The target was a bacterial YdhG-like domain-containing protein, possibly a single domain of it: MKIDAASPNEYISQLPEDRKTVISKLRQIILDNIPNGFEETMSYGMIGYVIPHSTYPAGYHCDSKLPLPFLNLASQKNYIAIYHSGIYADKGLHDWFVEEFIKETGKKPDMGKSCIRFKDLNKIPYELIKSLVGKISPQEWIRMYESRGSRS

The starting design was a 68-residue minibinder: MTPEQLLKKKLIDFAKHQFEVLAMREGVPKEKAEEVLIDILHELLNDNGINVTYEEAAELYRKHKASQ

Predicted structure:
């Protein structure tokens, strides 16, 4: 993995061809379908989608100089990873994604402690991912984020 | 700071974020919080080619925390 890329284009340019093809496709799906108000940037060494300070001036509570993160897309050592805050923060969305994944593929999704993993680049359910990335608006993410600690 | 050290710092910061997100859904007992965060960090380090045991990830996190 490259230590630091200045832009999503630079990040992608350094990937092997098979990873480059898949990451480019996932990136375009996210750009086309993520609700208005998220901003694409490089975040934590990965392609990131954040709520800019112009919309949420408080930013990330652990480091207010950073905008509030929402989604990261990465080509990791052994798989492509999507770090989607909504499915890890909300049980209903998580359960919906798992059910739809099983319906489409016949198998449970490979989910790490904080990400969805895709080892087989030929079996990525792009239409389901399109649906997922459209589920949570910036305002919904802000409300969920500000409710942290009050959920049970 | 070396490129590997910079990557470790970024992954620690990302692990903190991912922990906060997970805790929103599951509620994590205060006495388990550090363990859960280190689990996430351990996964992230190995995903990024920094091959460490859980205990090595824990030491990295605690050293980082002490320096803050």
């Amino acid at each position: 993995m490259k230590i630091d890329a200045a832009s999503p284009n630079e990040y992608i340019s350094q990937l092997p061809e098979d990873r480059k093809t898949v990451i480019s496709k996932l990136r375009q799906i996210i750009l086309d379908n993520i609700p208005n108000g998220f901003e694409e940037t490089m975040s934590y060494g990965m392609i990131g989608y954040v709520i800019p300070h112009s919309t949420y001036p408080a930013g990330y509570h652990c480091d207010s100089k950073l905008p509030l993160p929402f989604l990261n897309l990465a080509s990791q050592k052994n798989y492509i990873a999507i770090y989607h805050s909504g499915i890890y923060a909300d049980k209903g969305l998580h359960d919906w994604f798992v059910e739809e994944f099983i319906k489409e593929t016949g198998k449970k999704p490979d989910m790490g402690k904080s990400c969805i993993r895709f080892k087989d680049l030929n079996k990525i359910p792009y239409e389901l991912i399109k649906s997922l990335v459209g589920k949570i608006s910036p305002q919904e993410w802000i409300r969920m984020y500000e409710s942290r600690g009050s959920r049970s | 700071m070396t490129p590997e050290q910079l990557l470790k710092k970024k992954l620690i910061d990302f692990a903190k974020h991912q922990f906060e997100v997970l805790a929103m859904r599951e509620g994590v007992p205060k006495e388990k919080a550090e363990e859960v965060l280190i689990d996430i960090l351990h996964e992230l380090l190995n995903d990024n080619g920094i091959n460490v045991t859980y205990e090595e990830a824990a030491e990295l996190y605690r050293k980082h925390k002490a320096s803050q």

Two binder helices covered the site. On the first, Phe14 sat among target Tyr44, Met46, Asn72 and Tyr83, and His17 lay against target Tyr60 and Pro69. Farther along, binder Val21, Met24 and Arg25 met a largely helical surface that included target Tyr88, Ala89 and Trp141. The second helix made more polar contacts: its Glu43 paired with target Arg117, while its Asp47 and Asn48 reached the region around target Gln76, Lys77 and Tyr79.

All structures were computed, and the effect of each mutation on binding was likewise predicted rather than measured. Each mutant was built on, and compared with, the best design up to that point, called the parent sequence.

## Mutant 1: K10E and N48Q

Together, K10E and N48Q were computed to be favorable, and both entered the parent sequence. Binder position 10 gave up its salt bridge with target Asp4 but still rested on target Tyr44. At the end of the second helix, the longer Gln48 kept the hydrogen bond to target Gln76 and exchanged contact with target Met1 for a backbone hydrogen bond to target Lys2. Binder His17 also gained a hydrogen bond to target Ser85. Neither mutation could be credited separately.

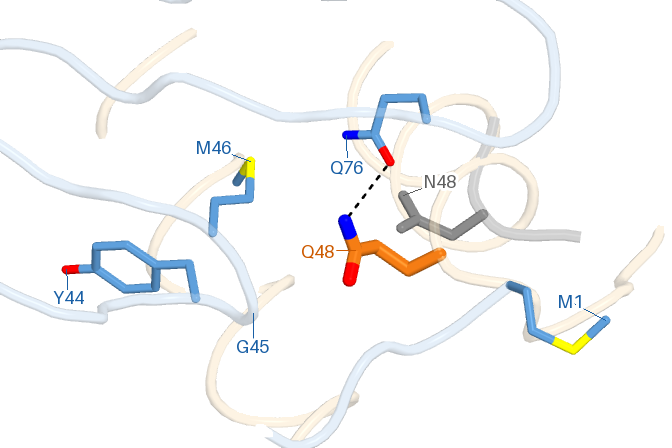
N48Q, with the old side chain in gray, the new one in orange, and target Met1, Tyr44, Gly45, Met46 and Gln76 in blue. The close-ups each come from a single predicted structure, whose polar contacts are dashed; the text counts only contacts that most of the models share.

## Mutant 2: E20N and D47H

The mutant carrying E20N and D47H was far less likely to bind, by the model, and was dropped. On the first helix, Asn20 added hydrogen bonds to target Tyr60 and His61. On the second, His47 still touched target Tyr79 but lacked the aspartate's hydrogen bond to it. Binder Gln18 also lost its bond to the backbone of target Ser114. These losses may have outweighed the new bonds, though either mutation could have been responsible.

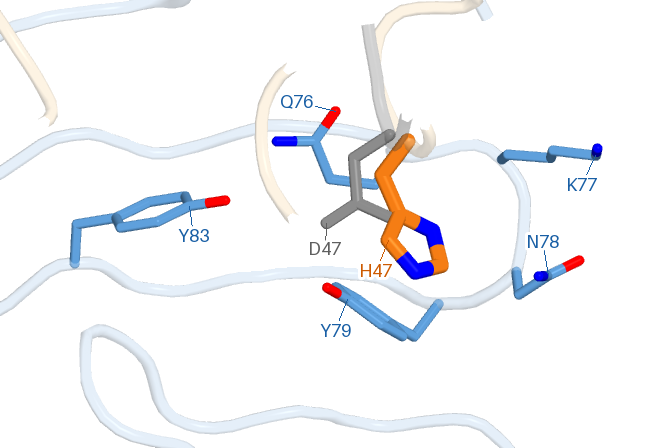
D47H beside target Gln76, Lys77, Asn78, Tyr79 and Tyr83.

## Mutant 3: N46R

N46R, on the second helix, was computed to be unfavorable and was not kept. Binder Asn46 had only grazed target Lys77, and the arginine found no lasting partner. A positive charge near that lysine may have been unwelcome, but the mixed gains and losses elsewhere offered no clear explanation.

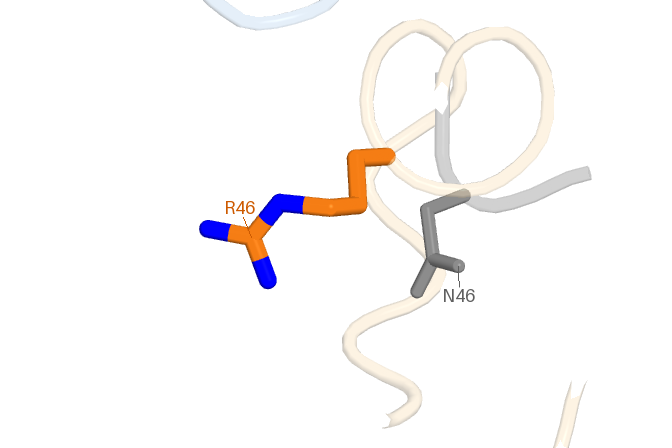
N46R, with no target residue near enough to be drawn.

## Mutant 4: R25V

With R25V, binding became much less likely by the model, so the parent sequence stood. Binder Arg25 had stretched from the first helix across target Tyr88, Ala89, Asp90, Lys91 and His94, hydrogen-bonding to the Tyr88 backbone. Valine reached only Ala89 and Asp90 of that group. Its side chain cannot donate a hydrogen bond, and its branched shape is a poor fit for helices, either of which could have contributed.

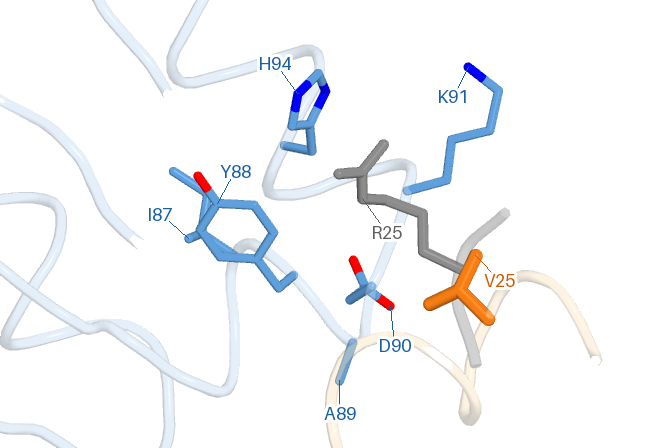
R25V with target Ile87 through Lys91 and His94.

## Mutant 5: E10D and F14R

Combining E10D with F14R on the first helix was computed to be strongly unfavorable, and neither was retained. The shorter Asp10 hardly reached target Tyr44. Binder Arg14 stayed against target Tyr44 and Tyr83 but lost the phenylalanine's contacts with target Met46 and Asn72, while binder His17 lost its hydrogen bonds to target Tyr60 and Ser85. A charged group probably suited this largely nonpolar pocket poorly, although F14R was not tested alone.

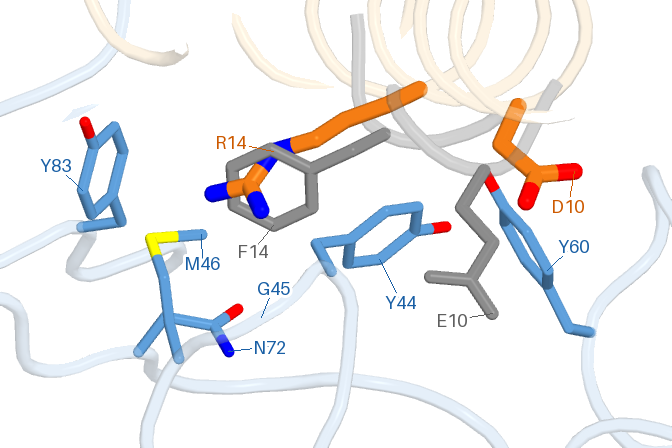
F14R and E10D among target Tyr44, Gly45, Met46, Tyr60, Asn72 and Tyr83.

## Mutant 6: Q48L

Q48L left the design far less likely to bind, by the model, and glutamine stayed. Binder Leu48 preserved the backbone bond with target Lys2 and lay against target Gln76, but could not hydrogen-bond to it as the amide had. Since leucine and glutamine are similar in size, the result pointed to that polar interaction as the important one.

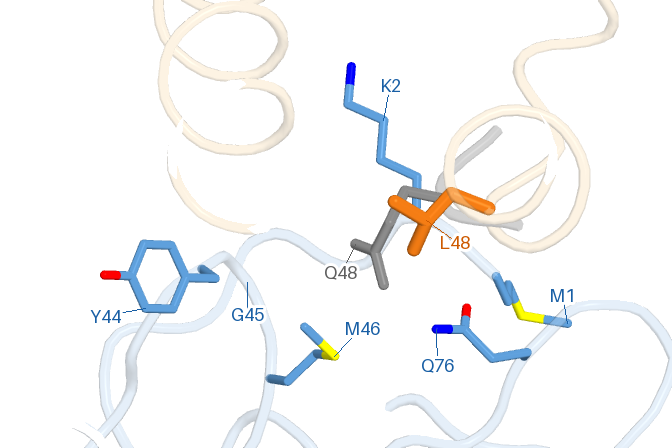
Q48L near target Met1, Lys2, Tyr44, Gly45, Met46 and Gln76.

## Mutant 7: R25W and L44W

R25W and L44W placed a tryptophan on each helix, a pairing computed to be highly unfavorable and set aside. Binder Trp25 touched only target Ala89, without the arginine's bond to the target backbone. Binder position 44 shifted from target Tyr83 to target Met46, and binder Phe14 lost contact with target Asn72. The bulky rings may have disturbed the fit, but their separate effects were unknown.

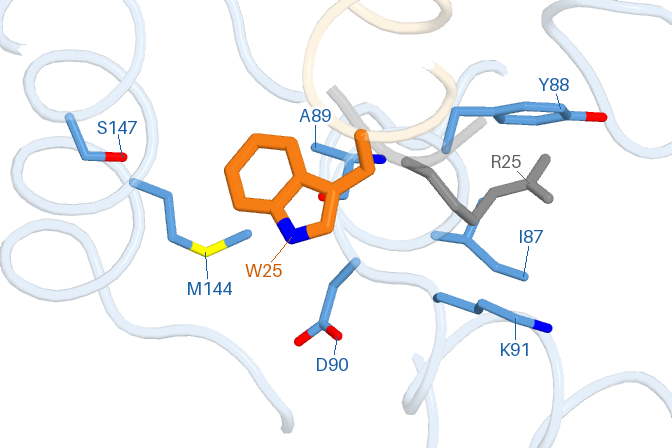
R25W with target Ile87 through Lys91, Met144 and Ser147.

## Mutant 8: G49D

G49D, in the loop after the second helix, made binding more likely by the model and was carried forward. The glycine had only brushed target Met1 and Lys2. Aspartate settled against Met1 and hydrogen-bonded to the Lys2 backbone, while binder Gln48 lost its own bond there. Binder Glu4 also gained a salt bridge with target Lys2. Adding a side chain seemed to let the loop engage a surface that glycine had left mostly unused.

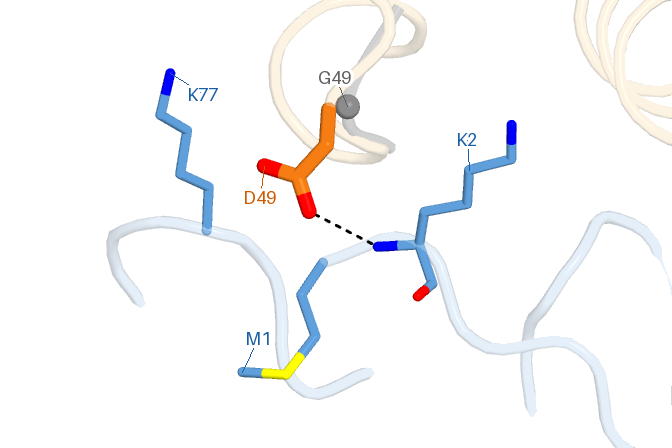
G49D beside target Met1, Lys2 and Lys77.

## Mutant 9: H17F

H17F was computed to be about neutral, and the parent sequence kept histidine. Binder Phe17 retained the contacts with target Tyr60 and Pro69, including the backbone hydrogen bond to Tyr60. It lost the bond to target Ser85 but reached target Trp141. Extra nonpolar contact plausibly made up for the missing polar one, suggesting that either ring could fill this space.

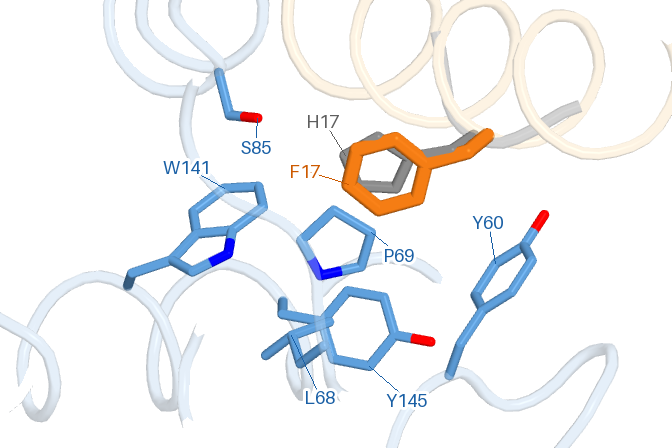
H17F among target Tyr60, Leu68, Pro69, Ser85, Trp141 and Tyr145.

## Mutant 10: D13L

The first-helix mutation D13L was computed to be favorable and joined the parent sequence. Binder Asp13 had sat close to target Asp63, bringing negative charges together. Leucine removed that pairing while keeping the backbone hydrogen bond to target Tyr60. Elsewhere, binder His17 gained contact with target Trp141, and binder Gln48 recovered its bond with target Lys2. Relief of repulsion was the likeliest reason, perhaps helped by leucine's preference for helices.

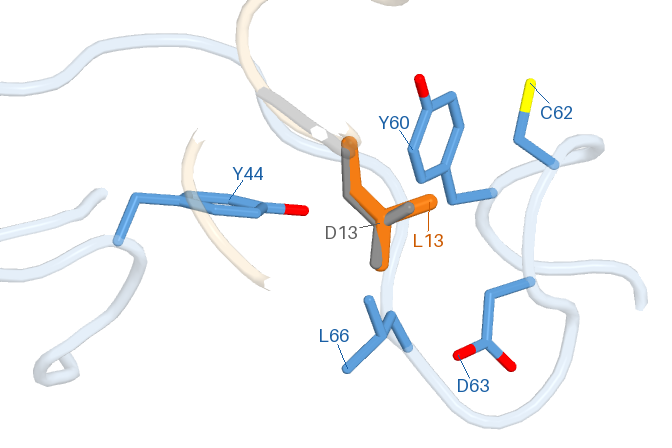
D13L near target Tyr44, Tyr60, Cys62, Asp63 and Leu66.

## Mutant 11: E4K and R25W

A mutant with both E4K and R25W was less likely to bind, by the model, and went no further. Reversing the charge early in the first helix broke the salt bridge with target Lys2. Binder Trp25 this time lay against target Ala89, Lys91 and His94, but the hydrogen bonds to the backbone of target Tyr88 and Ala89 were gone. Either change could have accounted for the decline.

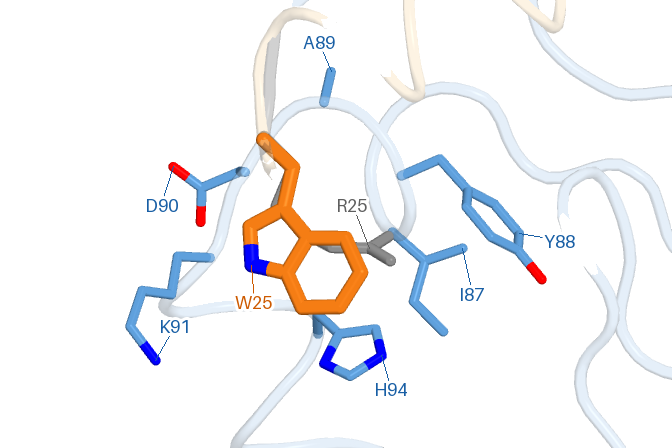
R25W beside target Ile87 through Lys91 and His94.

## Mutant 12: H17V and R25V

The computed effect of H17V with R25V was very unfavorable, leaving the parent sequence unchanged. Binder Val17 still met target Tyr60 and Pro69 but no longer reached target Trp141 or bonded to target Ser85. Binder Val25 touched only target Ala89. Because R25V had already carried a large penalty alone, this mutant said little about valine at position 17.

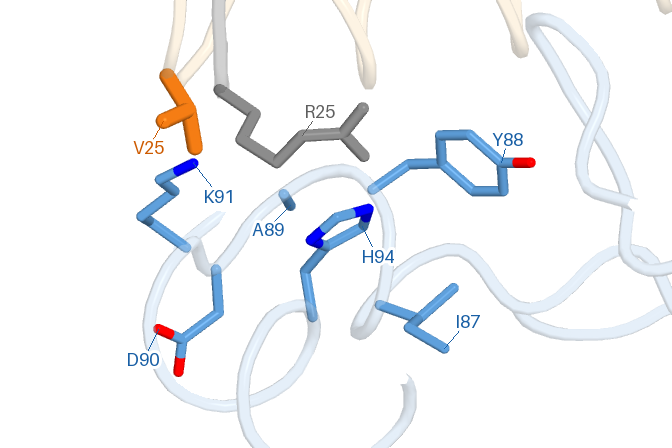
R25V alongside target Ile87 through Lys91 and His94.

## Mutant 13: F14K and R25K

By the model, F14K and R25K together made binding far less likely, and both were discarded. Neither lysine held a stable contact with the target, so the packing around target Met46 and Tyr83 vanished along with the bonds around target Tyr88. Charge in the phenylalanine pocket may have displaced the first helix. The result therefore did not show whether lysine alone could replace binder Arg25.

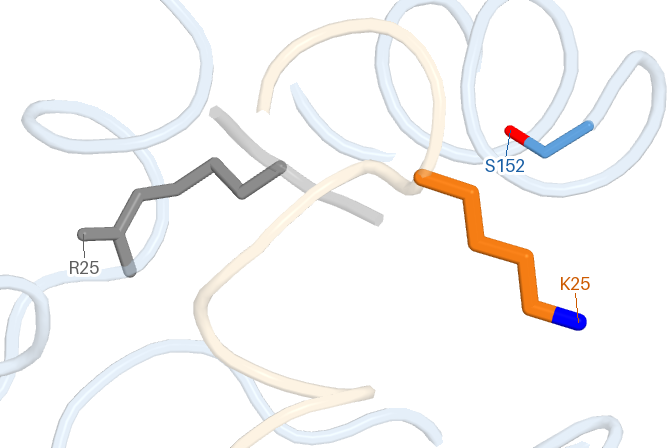
R25K with target Ser152, the old binder superimposed on the new pose.

## Mutant 14: D49E

D49E left the modelled likelihood of binding essentially unchanged and was not adopted. In the current parent sequence, binder Asp49 formed a salt bridge with target Lys77. The longer glutamate merely rested against that lysine, and binder Asn51 lost its hydrogen bond to it. The loop apparently did not depend on one exact arrangement of these polar contacts.

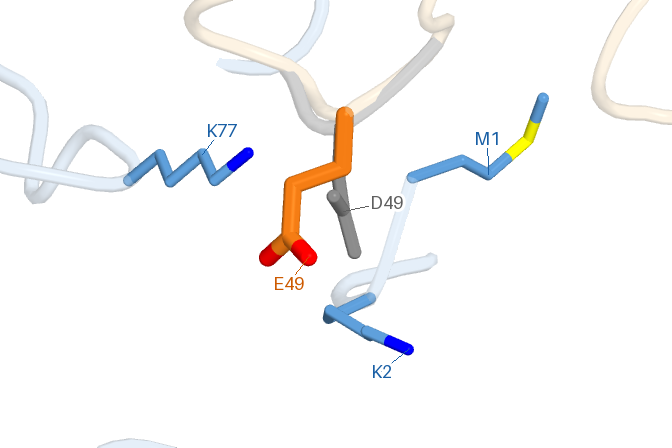
D49E near target Met1, Lys2 and Lys77.

## Mutant 15: N51D

In the same loop, N51D was computed to be neither favorable nor unfavorable, so asparagine remained. Binder Asp51 turned a hydrogen bond with target Lys77 into a salt bridge, while binder Asp49 lost its own salt bridge there. The lysine seemed to have changed partners with no net benefit.

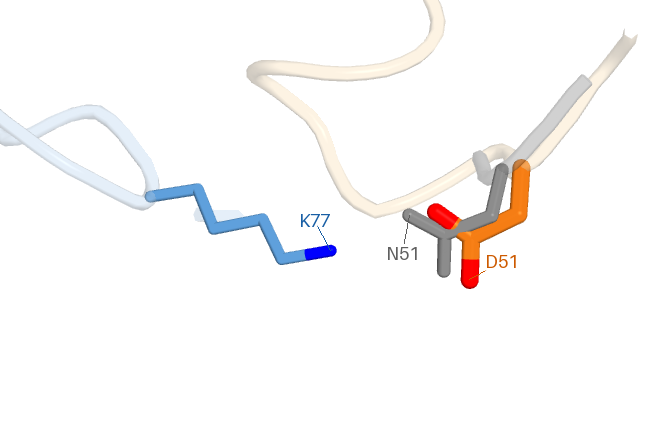
N51D beside target Lys77.

## Mutant 16: H17D

The H17D mutant was much less likely to bind, by the model, and was rejected. Binder Asp17 stayed with target Tyr60 but lost the histidine's interactions with target Pro69, Ser85 and Trp141. Binder Gln18 and Arg25 also lost their bonds to the backbone of target Ser114 and Tyr88, respectively. Given that phenylalanine had been tolerated, a small charged group probably both underfilled this space and was costly to bury.

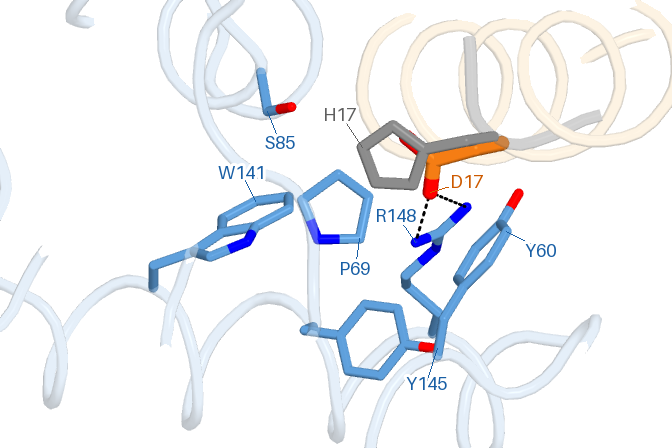
H17D among target Tyr60, Pro69, Ser85, Trp141, Tyr145 and Arg148.

## Mutant 17: V21A and D49M

Pairing V21A with D49M made little computed difference, and the parent sequence was retained. On the first helix, Ala21 kept contact with target Tyr88 and Ala89 but fell short of target Trp141. In the loop, Met49 replaced the salt bridge with packing against target Met1 and Lys77. Both positions may have been permissive, or a gain at one may have hidden a loss at the other.

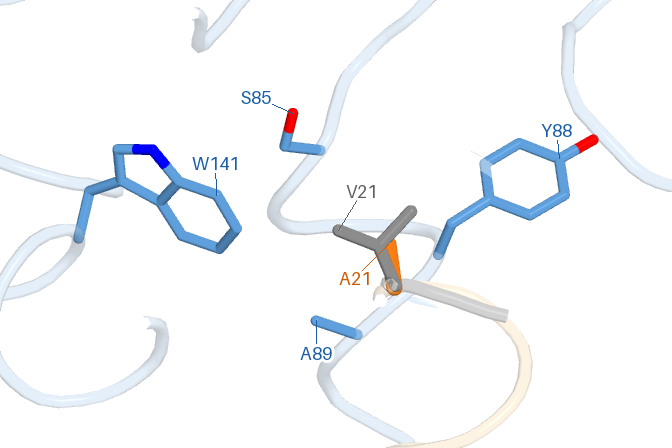
V21A with target Ser85, Tyr88, Ala89 and Trp141.

## Mutant 18: R25S

With R25S, the design was about as likely to bind as before, by the model, and arginine stayed in place. Binder Ser25 lost contact with target His94 and the backbone bond with target Ala89, yet still hydrogen-bonded to the backbone of target Tyr88. Valine, tryptophan and lysine had all lacked that bond in their mutants. This suggested that it mattered more than the arginine's length or charge.

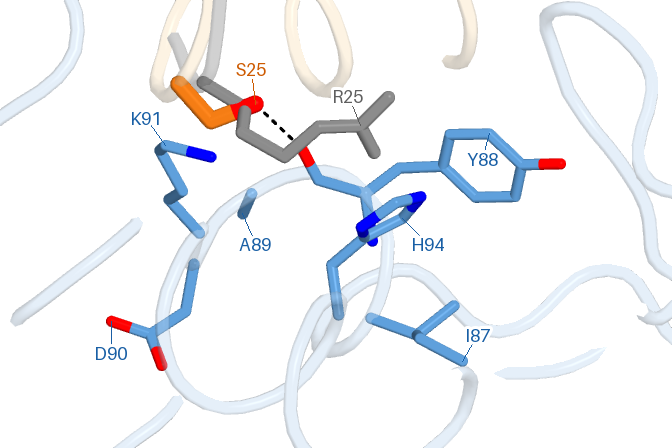
R25S beside target Ile87 through Lys91 and His94.

## The resulting design

The best design carried K10E, D13L, N48Q and G49D, and by the model it was far more likely to bind than the starting design, with a confidently predicted interface.

Its sequence was: MTPEQLLKKELILFAKHQFEVLAMREGVPKEKAEEVLIDILHELLNDQDINVTYEEAAELYRKHKASQ

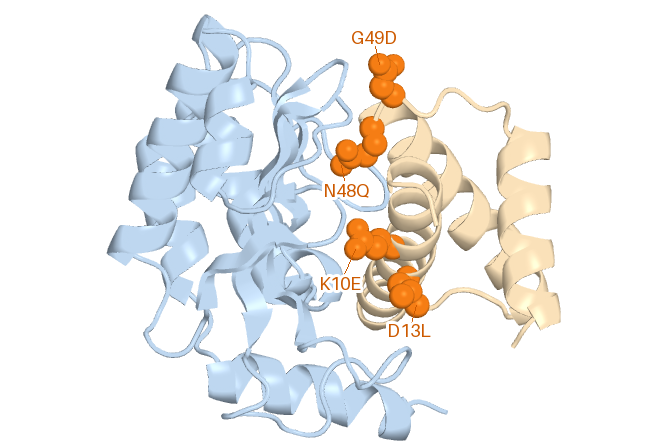
The whole final complex, with the target in pale blue, the binder in pale orange and the side chains that differ from the start as orange spheres.

## What the target wanted from a binder

Along the first helix, the predictions favored rings at binder positions 14 and 17. Phe14 filled the pocket formed by target Tyr44, Met46, Asn72 and Tyr83, and positive residues there fared badly, though only double mutants tested them. At position 17, histidine or phenylalanine suited target Tyr60, Pro69 and Trp141, whereas aspartate did not. Leucine was preferred to aspartate at binder position 13, near target Asp63.

Toward the ends of the interface, the predictions favored specific hydrogen bonds. Binder position 25 appeared to need a donor placed to reach the backbone of target Tyr88, which arginine or serine supplied. Position 48 did well with glutamine bonded to target Gln76. Binder Asp47, bonded to target Tyr79, and binder Glu4, paired with target Lys2, seemed worth keeping, although neither was changed alone. The loop was more forgiving: aspartate was better than glycine at position 49, but a particular salt bridge with target Lys77 did not appear necessary.

The predictions argued against charge at the ring positions, an acid beside target Asp63, arginine at binder position 46, and nonpolar replacements for the hydrogen-bonding side chains at binder positions 25 and 48.